# Minibinder variants against a DUF4625 domain-containing protein

A tryptophan, the only one in the target's sequence, marked one end of the binding site on this DUF4625 domain-containing protein. From there the site ran across strands bearing leucines, histidines and charged residues, with loops on either side.

Target sequence: MRKKLLLSTAFALTLFTFSCSSDNENIDTEYPVIDISGADAFPIQCSEITRGQKLIFKARFTDNAALGSYSLDIHHNFDHHTHSTEVSNCSTDANKQAVKPLLYLKSVNIPEGLKSYDAVQEIDIPVHIDPGDYHFLIKLTDKEGWQSLKGLSIKIK

Starting minibinder, 91 residues: SDEALIATLKYLIENVPDGPAIVAKVVRENPDLSQKVRDAALEAAHDNGLSDEESALIAAFDAAQQQFLERRRQRRQRLLQQYGGRGRRRQ

The predicted pose of the binder on its target:
Amino acid sequence: MRKKLLLSTAFALTLFTFSCSSDNENIDTEYPVIDISGADAFPIQCSEITRGQKLIFKARFTDNAALGSYSLDIHHNFDHHTHSTEVSNCSTDANKQAVKPLLYLKSVNIPEGLKSYDAVQEIDIPVHIDPGDYHFLIKLTDKEGWQSLKGLSIKIK
Amino acid sequence: SDEALIATLKYLIENVPDGPAIVAKVVRENPDLSQKVRDAALEAAHDNGLSDEESALIAAFDAAQQQFLERRRQRRQRLLQQYGGRGRRRQ
């Protein structure tokens, strides 16, 4: 009487239990959100501001994990080379040369750990700057370095 | 470092006849330049009353931003192809 121990059946079952895909890498690919759909949001596409007035920037920022920082950039678009990120039906002025254009640049850190932030910035628009077509760029960076932007066409009168 | 780069770009804008054009080319070819470097270059042109050069730098930075966004879009697409969908943020 011979016992043949075939261990191959036990190895086959053991190998089958190791085929699970438990090695999951969760890659963060979600961009933060710039929300200008709120009733108080300003500027929006085609907004107008008058020289000598205060521009009150308002937007909502959200992220599925954590926000990092944002920046605001207002620069002239008198030759209309800069395209808005939004659907544009704005009236445009004739092209012109800049003489004394406004430049506004500001970067702001968002408090740590926030998934939602209501941004407010008061921006003085001087009376002595060139009126015309400007680009208002909002750049939002989350804690992991993913960036979103909105480029708005605005008019300074 | 950003400080050394800022000093070089400001020198080019302020003192070299073709300097602003050189800076605009550097900006176009290096879409990953930091916000700090970008802002310093724009401010240097603006503060020196160089309105045509300011306009050229704005155009260069807009072009670089478009390239940066396209590279981020391509990276995202590669990650999604590897993992079959949007990942949840973790940590």
């Amino acid at each position: 009487m011979r016992k043949k121990l075939l261990l191959s059946t036990a190895f086959a079952l053991t190998l089958f239990t190791f085929s699970c895909s438990s090695d999951n890498e969760n890659i963060d690919t979600e961009y933060p959100v710039i929300d200008i759909s709120g009733a108080d949001a300003f500027p929006i596409q085609c907004s107008e501001i008058t020289r000598g007035q205060k521009l009150i920037f308002k937007a909502r920022f959200t992220d599925n994990a954590a926000l990092g920082s944002y920046s605001l950039d207002i620069h002239h678009n008198f030759d209309h080379h800069t395209h808005s990120t939004e659907v544009s039906n704005c009236s445009t002025d004739a092209n012109k040369q800049a003489v004394k254009p406004l430049l506004y640049l500001k970067s702001v850190n968002i408090p740590e750990g926030l998934k939602s932030y209501d941004a407010v910035q008061e921006i003085d628009i001087p009376v002595h700057i060139d009126p015309g077509d400007y680009h208002f760029l909002i750049k939002l960076t989350d804690k992991e370095g993913w960036q979103s932007l909105k480029g708005l066409s605005i008019k300074i009168k | 470092s950003d400080e050394a780069l800022i000093a070089t770009l400001k020198y080019l804008i302020e003192n070299v006849p073709d300097g602003p054009a050189i800076v605009a080319k550097v900006v176009r070819e290096n879409p990953d330049l930091s916000q700090k470097v970008r802002d310093a270059a724009l401010e240097a042109a603006h503060d020196n009353g160089l309105s045509d050069e300011e306009s050229a730098l704005i155009a260069a930075f807009d072009a670089a931003q478009q390239q940066f966004l396209e590279r981020r879009r391509q990276r995202r697409q590669r990650l999604l192809q590897q993992y079959g969908g949007r990942g949840r943020r973790r940590q």

All structures and binding changes here came from a structure prediction model and its assessment of each interface, not from measurement. The binder met the target with its third and fourth helices. At each step, a script made one mutation in the working design, meaning the best variant up to that point.

## The central strands

Step 1 was L42W, in helix 3 of the binder, where the leucine only grazed target residues L103 and L105. Predicted affinity was far lower, and the starting sequence remained the working design. The variant could not be placed on the target with confidence, so there were no new contacts to read. Light contact need not mean spare room, and the indole was probably too large for the gap between helix and target.

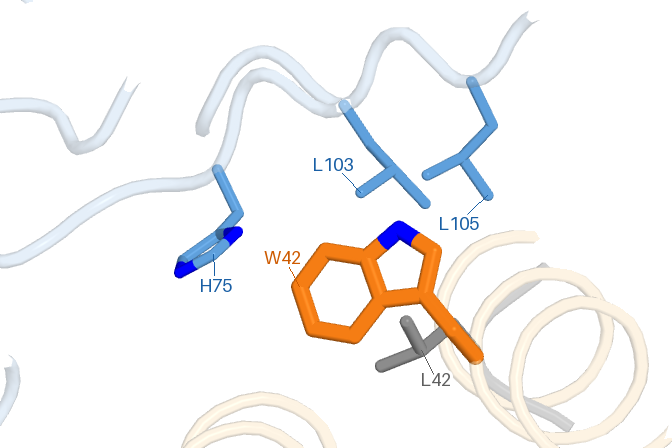
L42W near target H75, L103 and L105, with the old side chain in gray, the new one in orange and the target's residues in blue. In every panel, a dashed line is a polar contact in that particular model; the description keeps to bonds found in a majority of the models.

Step 2, Q65R, changed a helix 4 glutamine that hydrogen-bonded to the target's K139 and rested against its L149. Predicted binding was sharply reduced, and the glutamine stayed. No reliable complex emerged. Glutamine can accept a hydrogen bond from lysine, whereas the arginine side chain cannot, so the mutation likely exchanged a favorable pairing for repulsion between two positive charges.

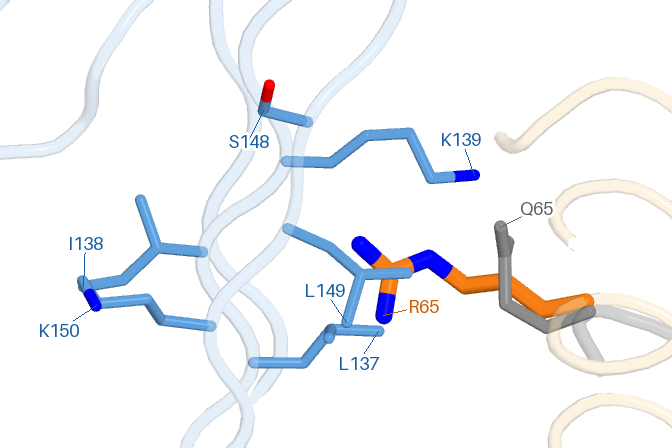
Q65R with target residues including L137, K139 and L149.

In step 3, S55I replaced a helix 4 serine that formed a hydrogen bond with target H76. The variant was far inferior by the score and was set aside. Its position on the target was uncertain. Isoleucine has no hydroxyl and branches close to the backbone, so loss of the bond, crowding or both could have been responsible.

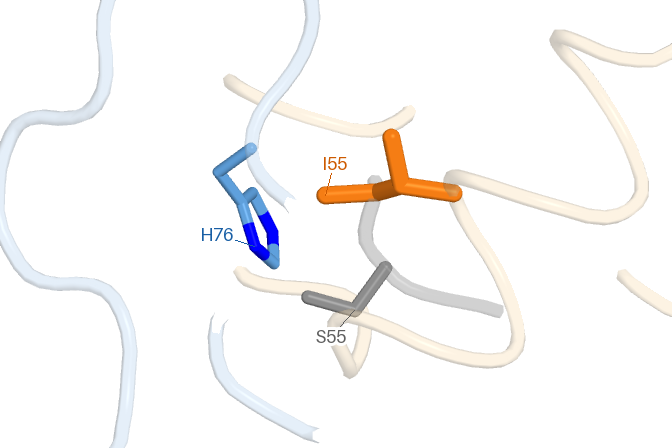
S55I beside the target's H76.

Step 4 made R38K in helix 3, where the arginine formed a salt bridge with target D73. Predicted affinity fell steeply, and the arginine was retained. The model found no convincing arrangement for the lysine variant. Since the charge was preserved, the site seemed to depend on arginine's longer reach or on its flat guanidinium group, which can engage both oxygens of a carboxylate.

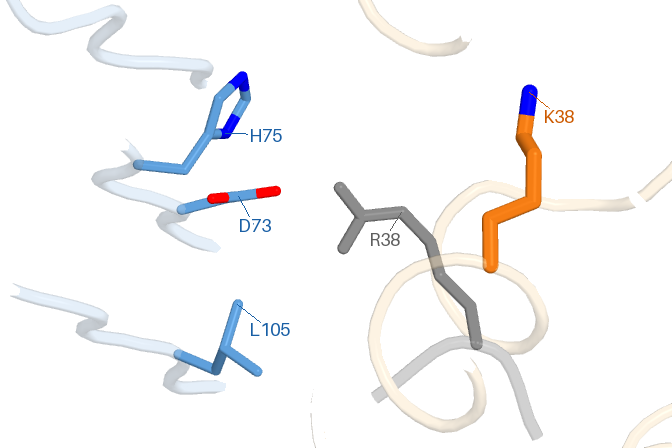
R38K with target D73, H75 and L105.

## The binder's tail and the face around target H75 and L103

Step 5, R90K, fell in the binder's C-terminal tail, at an arginine with no consistent partner on the target. Predicted binding improved, and the R90K variant became the working design. The lysine brushed N26 in a target loop. So faint a contact did not really explain the gain.

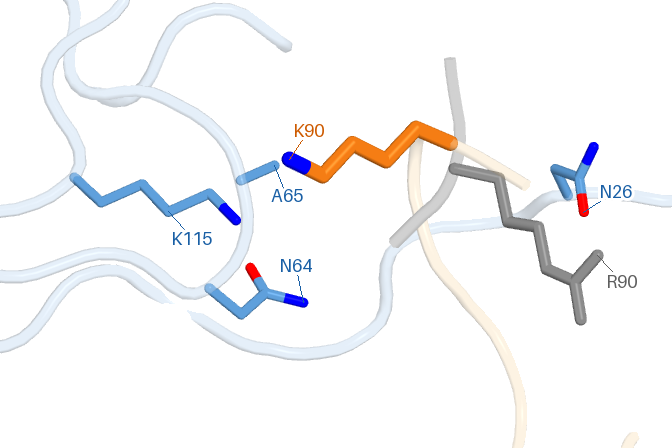
R90K with target N26, N64, A65 and K115.

Step 6 introduced I58W in helix 4, where the isoleucine lay against target H75. Predicted affinity was much lower than for the working design, which kept its isoleucine. The complex could not be modelled with confidence. A compact side chain apparently fitted over the histidine, and a bulky double ring may have held the helix away from its neighboring contacts.

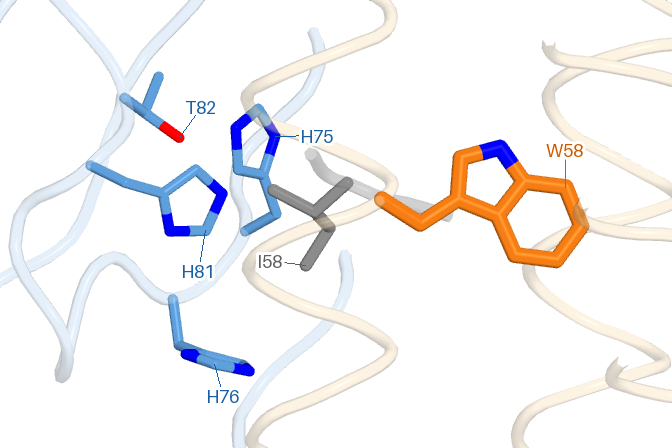
I58W among target H75, H76, H81 and T82.

Step 7, H46R, altered a helix 3 histidine that leaned on target L103. The result was a large reduction in predicted binding, and the mutation was dropped. No dependable binding mode was found. A long, flexible, charged side chain was plausibly a poor substitute for a small ring lying against a leucine.

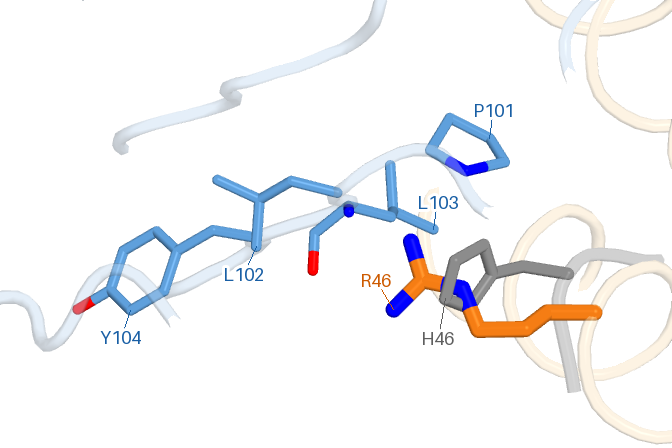
H46R alongside target P101, L102, L103 and Y104.

Step 8 tried H46Y at the same histidine, again changing the contact with target L103. This variant too was far inferior by the score, so H46 stayed. Its placement was also unreliable. Keeping an aromatic ring was evidently not enough. Arginine and tyrosine are both larger than histidine, which suggested a limit on size or a need for the imidazole's particular shape and polarity.

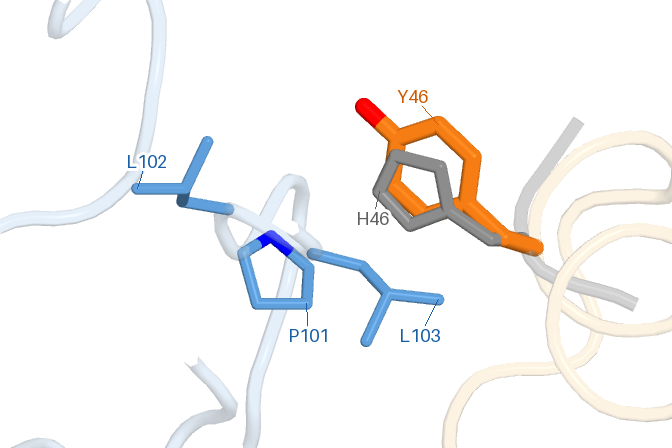
H46Y next to target P101, L102 and L103.

## The strand around target W146 and the binder's tail

Step 9 was R75F, at a helix 4 arginine that made no persistent contact with the target in the working design. Predicted affinity was far lower, and the arginine was kept. The model gave no trustworthy complex, and the earlier contacts offered no explanation. Lacking a steady partner had not made this position safe to change.

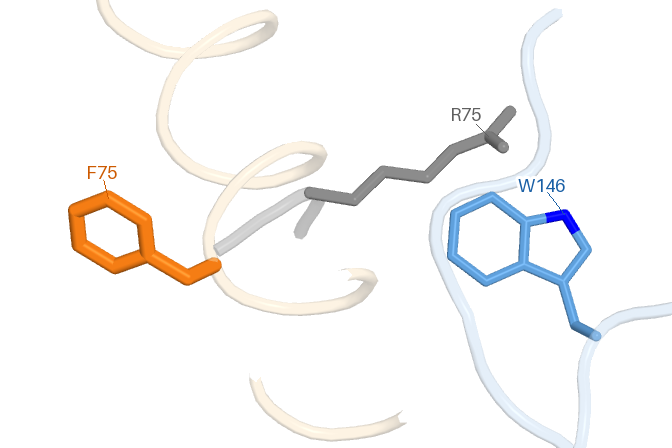
R75F near the target's W146.

In step 10, R72Q replaced a helix 4 arginine that lay against target Y31 and hydrogen-bonded to the backbone of target Q147. Predicted binding was greatly improved, making R72Q/R90K the working design. The glutamine preserved both interactions and also nestled against the target's W146 and Q147. The binder shifted, and its Q35, on helix 3, came into contact with target S71. A shorter, neutral side chain probably let the helix settle more snugly against the aromatic patch while still supplying the hydrogen bond.

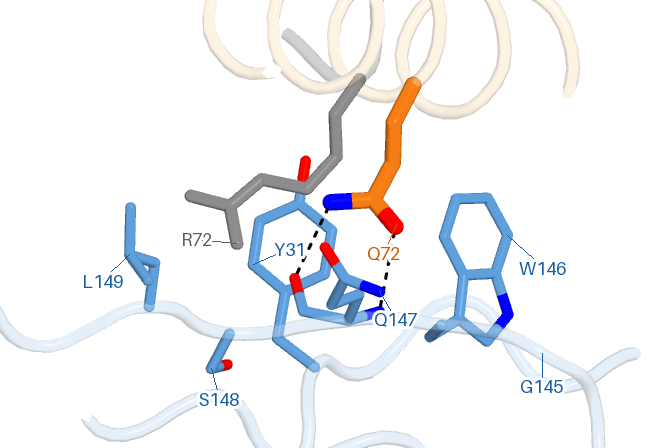
R72Q with target Y31 and the stretch from G145 to L149.

Step 11, R89M, changed another tail arginine with no lasting hold on the target. Predicted binding was essentially unchanged, and the mutation was not carried forward. The binder's placement moved, but methionine found no steady partner either, consistent with a side chain that contributed little in this design.

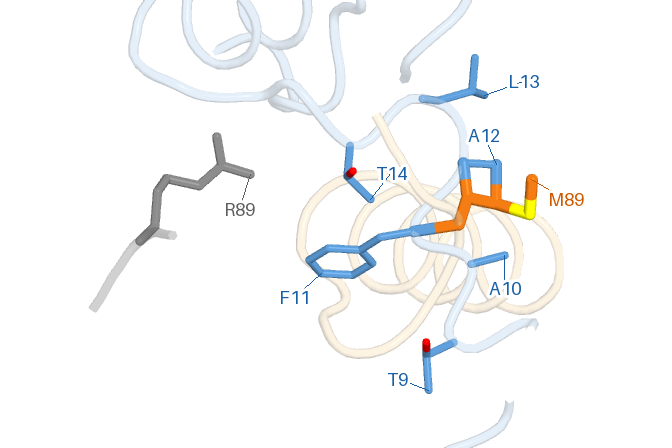
R89M with the target segment from T9 to T14.

Step 12 made L69Q in helix 4, where the leucine sat against target L149. The variant was about level by the score, so the leucine remained. With some repositioning of the binder, the glutamine formed a hydrogen bond to target Q147 in place of the contact between leucines. The new polar interaction may have roughly repaid the lost hydrophobic one.

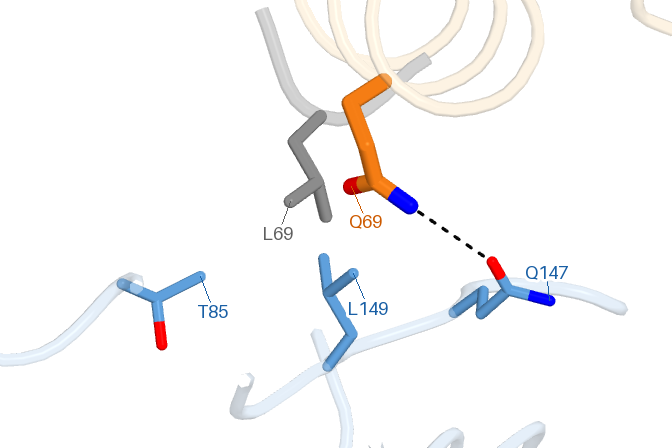
L69Q with target T85, Q147 and L149.

## The target's flanking loops

Step 13, S51Y, lay at the start of helix 4, where the serine touched A98 in a target loop. Predicted affinity was higher, and the working design became S51Y/R72Q/R90K. The tyrosine spread across the target's A98, V99 and P101. As the binder shifted, its E54 met target L103, its R38 no longer sat close to the like-charged target K139, and its Q72 gave up packing against target Q147 while keeping the backbone hydrogen bond. Aromatic rings pack well on proline and small aliphatic residues, so broader coverage of this loop was a likely cause, though the changes elsewhere may have contributed.

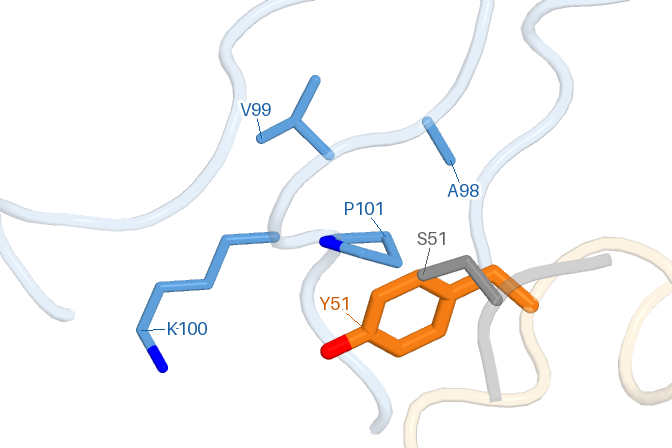
S51Y beside target A98, V99, K100 and P101.

Step 14 introduced Y83M at the far end of helix 4, where the tyrosine rested on target I27. Predicted binding hardly changed, and the tyrosine stayed. Methionine made no regular contact with the target, suggesting that this peripheral packing had been worth little.

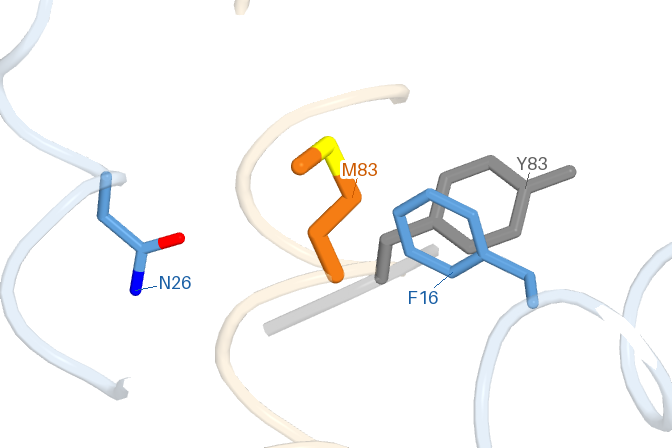
Y83M with target F16 and N26.

Step 15 was R76F, at a helix 4 arginine that hydrogen-bonded to the backbone of target T29 and pressed against T29, Y31 and W146. Predicted affinity stayed about the same, and the arginine was retained. In a shifted complex, phenylalanine kept the contacts with target Y31 and W146, lost those with T29 and reached I27 and E30. Ring packing may have made up for the missing hydrogen bond.

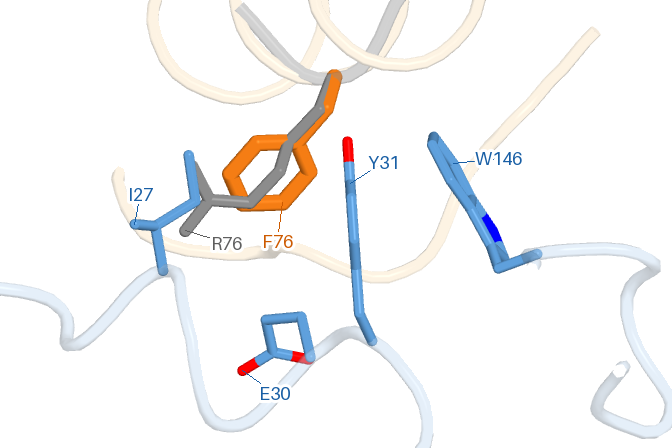
R76F among target I27, E30, Y31 and W146.

## The interface as a whole

The best design of the series was S51Y/R72Q/R90K, with far higher predicted affinity than the start and a confidently modelled interface.

Final sequence: SDEALIATLKYLIENVPDGPAIVAKVVRENPDLSQKVRDAALEAAHDNGLYDEESALIAAFDAAQQQFLERQRQRRQRLLQQYGGRGRRKQ

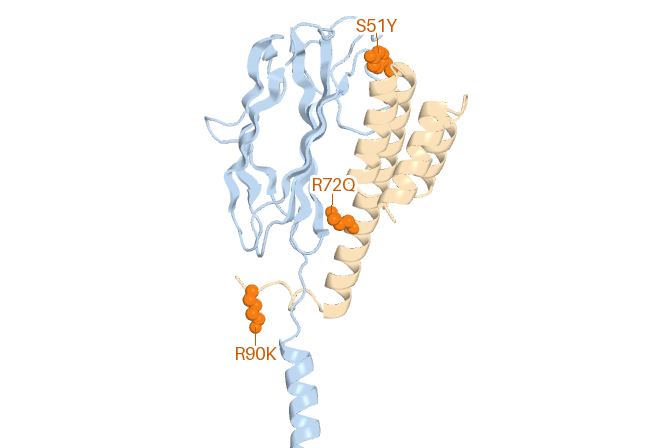
The whole final complex, with the target in pale blue, the binder in pale orange and the side chains of S51Y/R72Q/R90K as orange spheres.

Over the central strands, the predictions favored closely matched polar partners: binder R38 for target D73, binder S55 for target H76 and binder Q65 for target K139. Around these they favored side chains of moderate size, with binder L42, H46 and I58 lying on target L105, L103 and H75, respectively. Only one or two alternatives were tried at each position, so these residues were preferred without being shown to be optimal.

Toward the ends of the site, the predictions favored tyrosine at binder position 51 to cover the target's A98 to P101 loop, and glutamine at 72 to fit against target Y31 and W146 while bonding to the Q147 backbone. Lysine was preferred at binder position 90 for no clear structural reason, and positions 69, 76, 83 and 89 each tolerated the one substitution tried. On the binder, the changes the predictions most disfavored were added bulk at 42, 46, 55 or 58, a positive charge at 65, lysine in place of R38, and phenylalanine in place of R75, which lay against the target's W146 in the final model.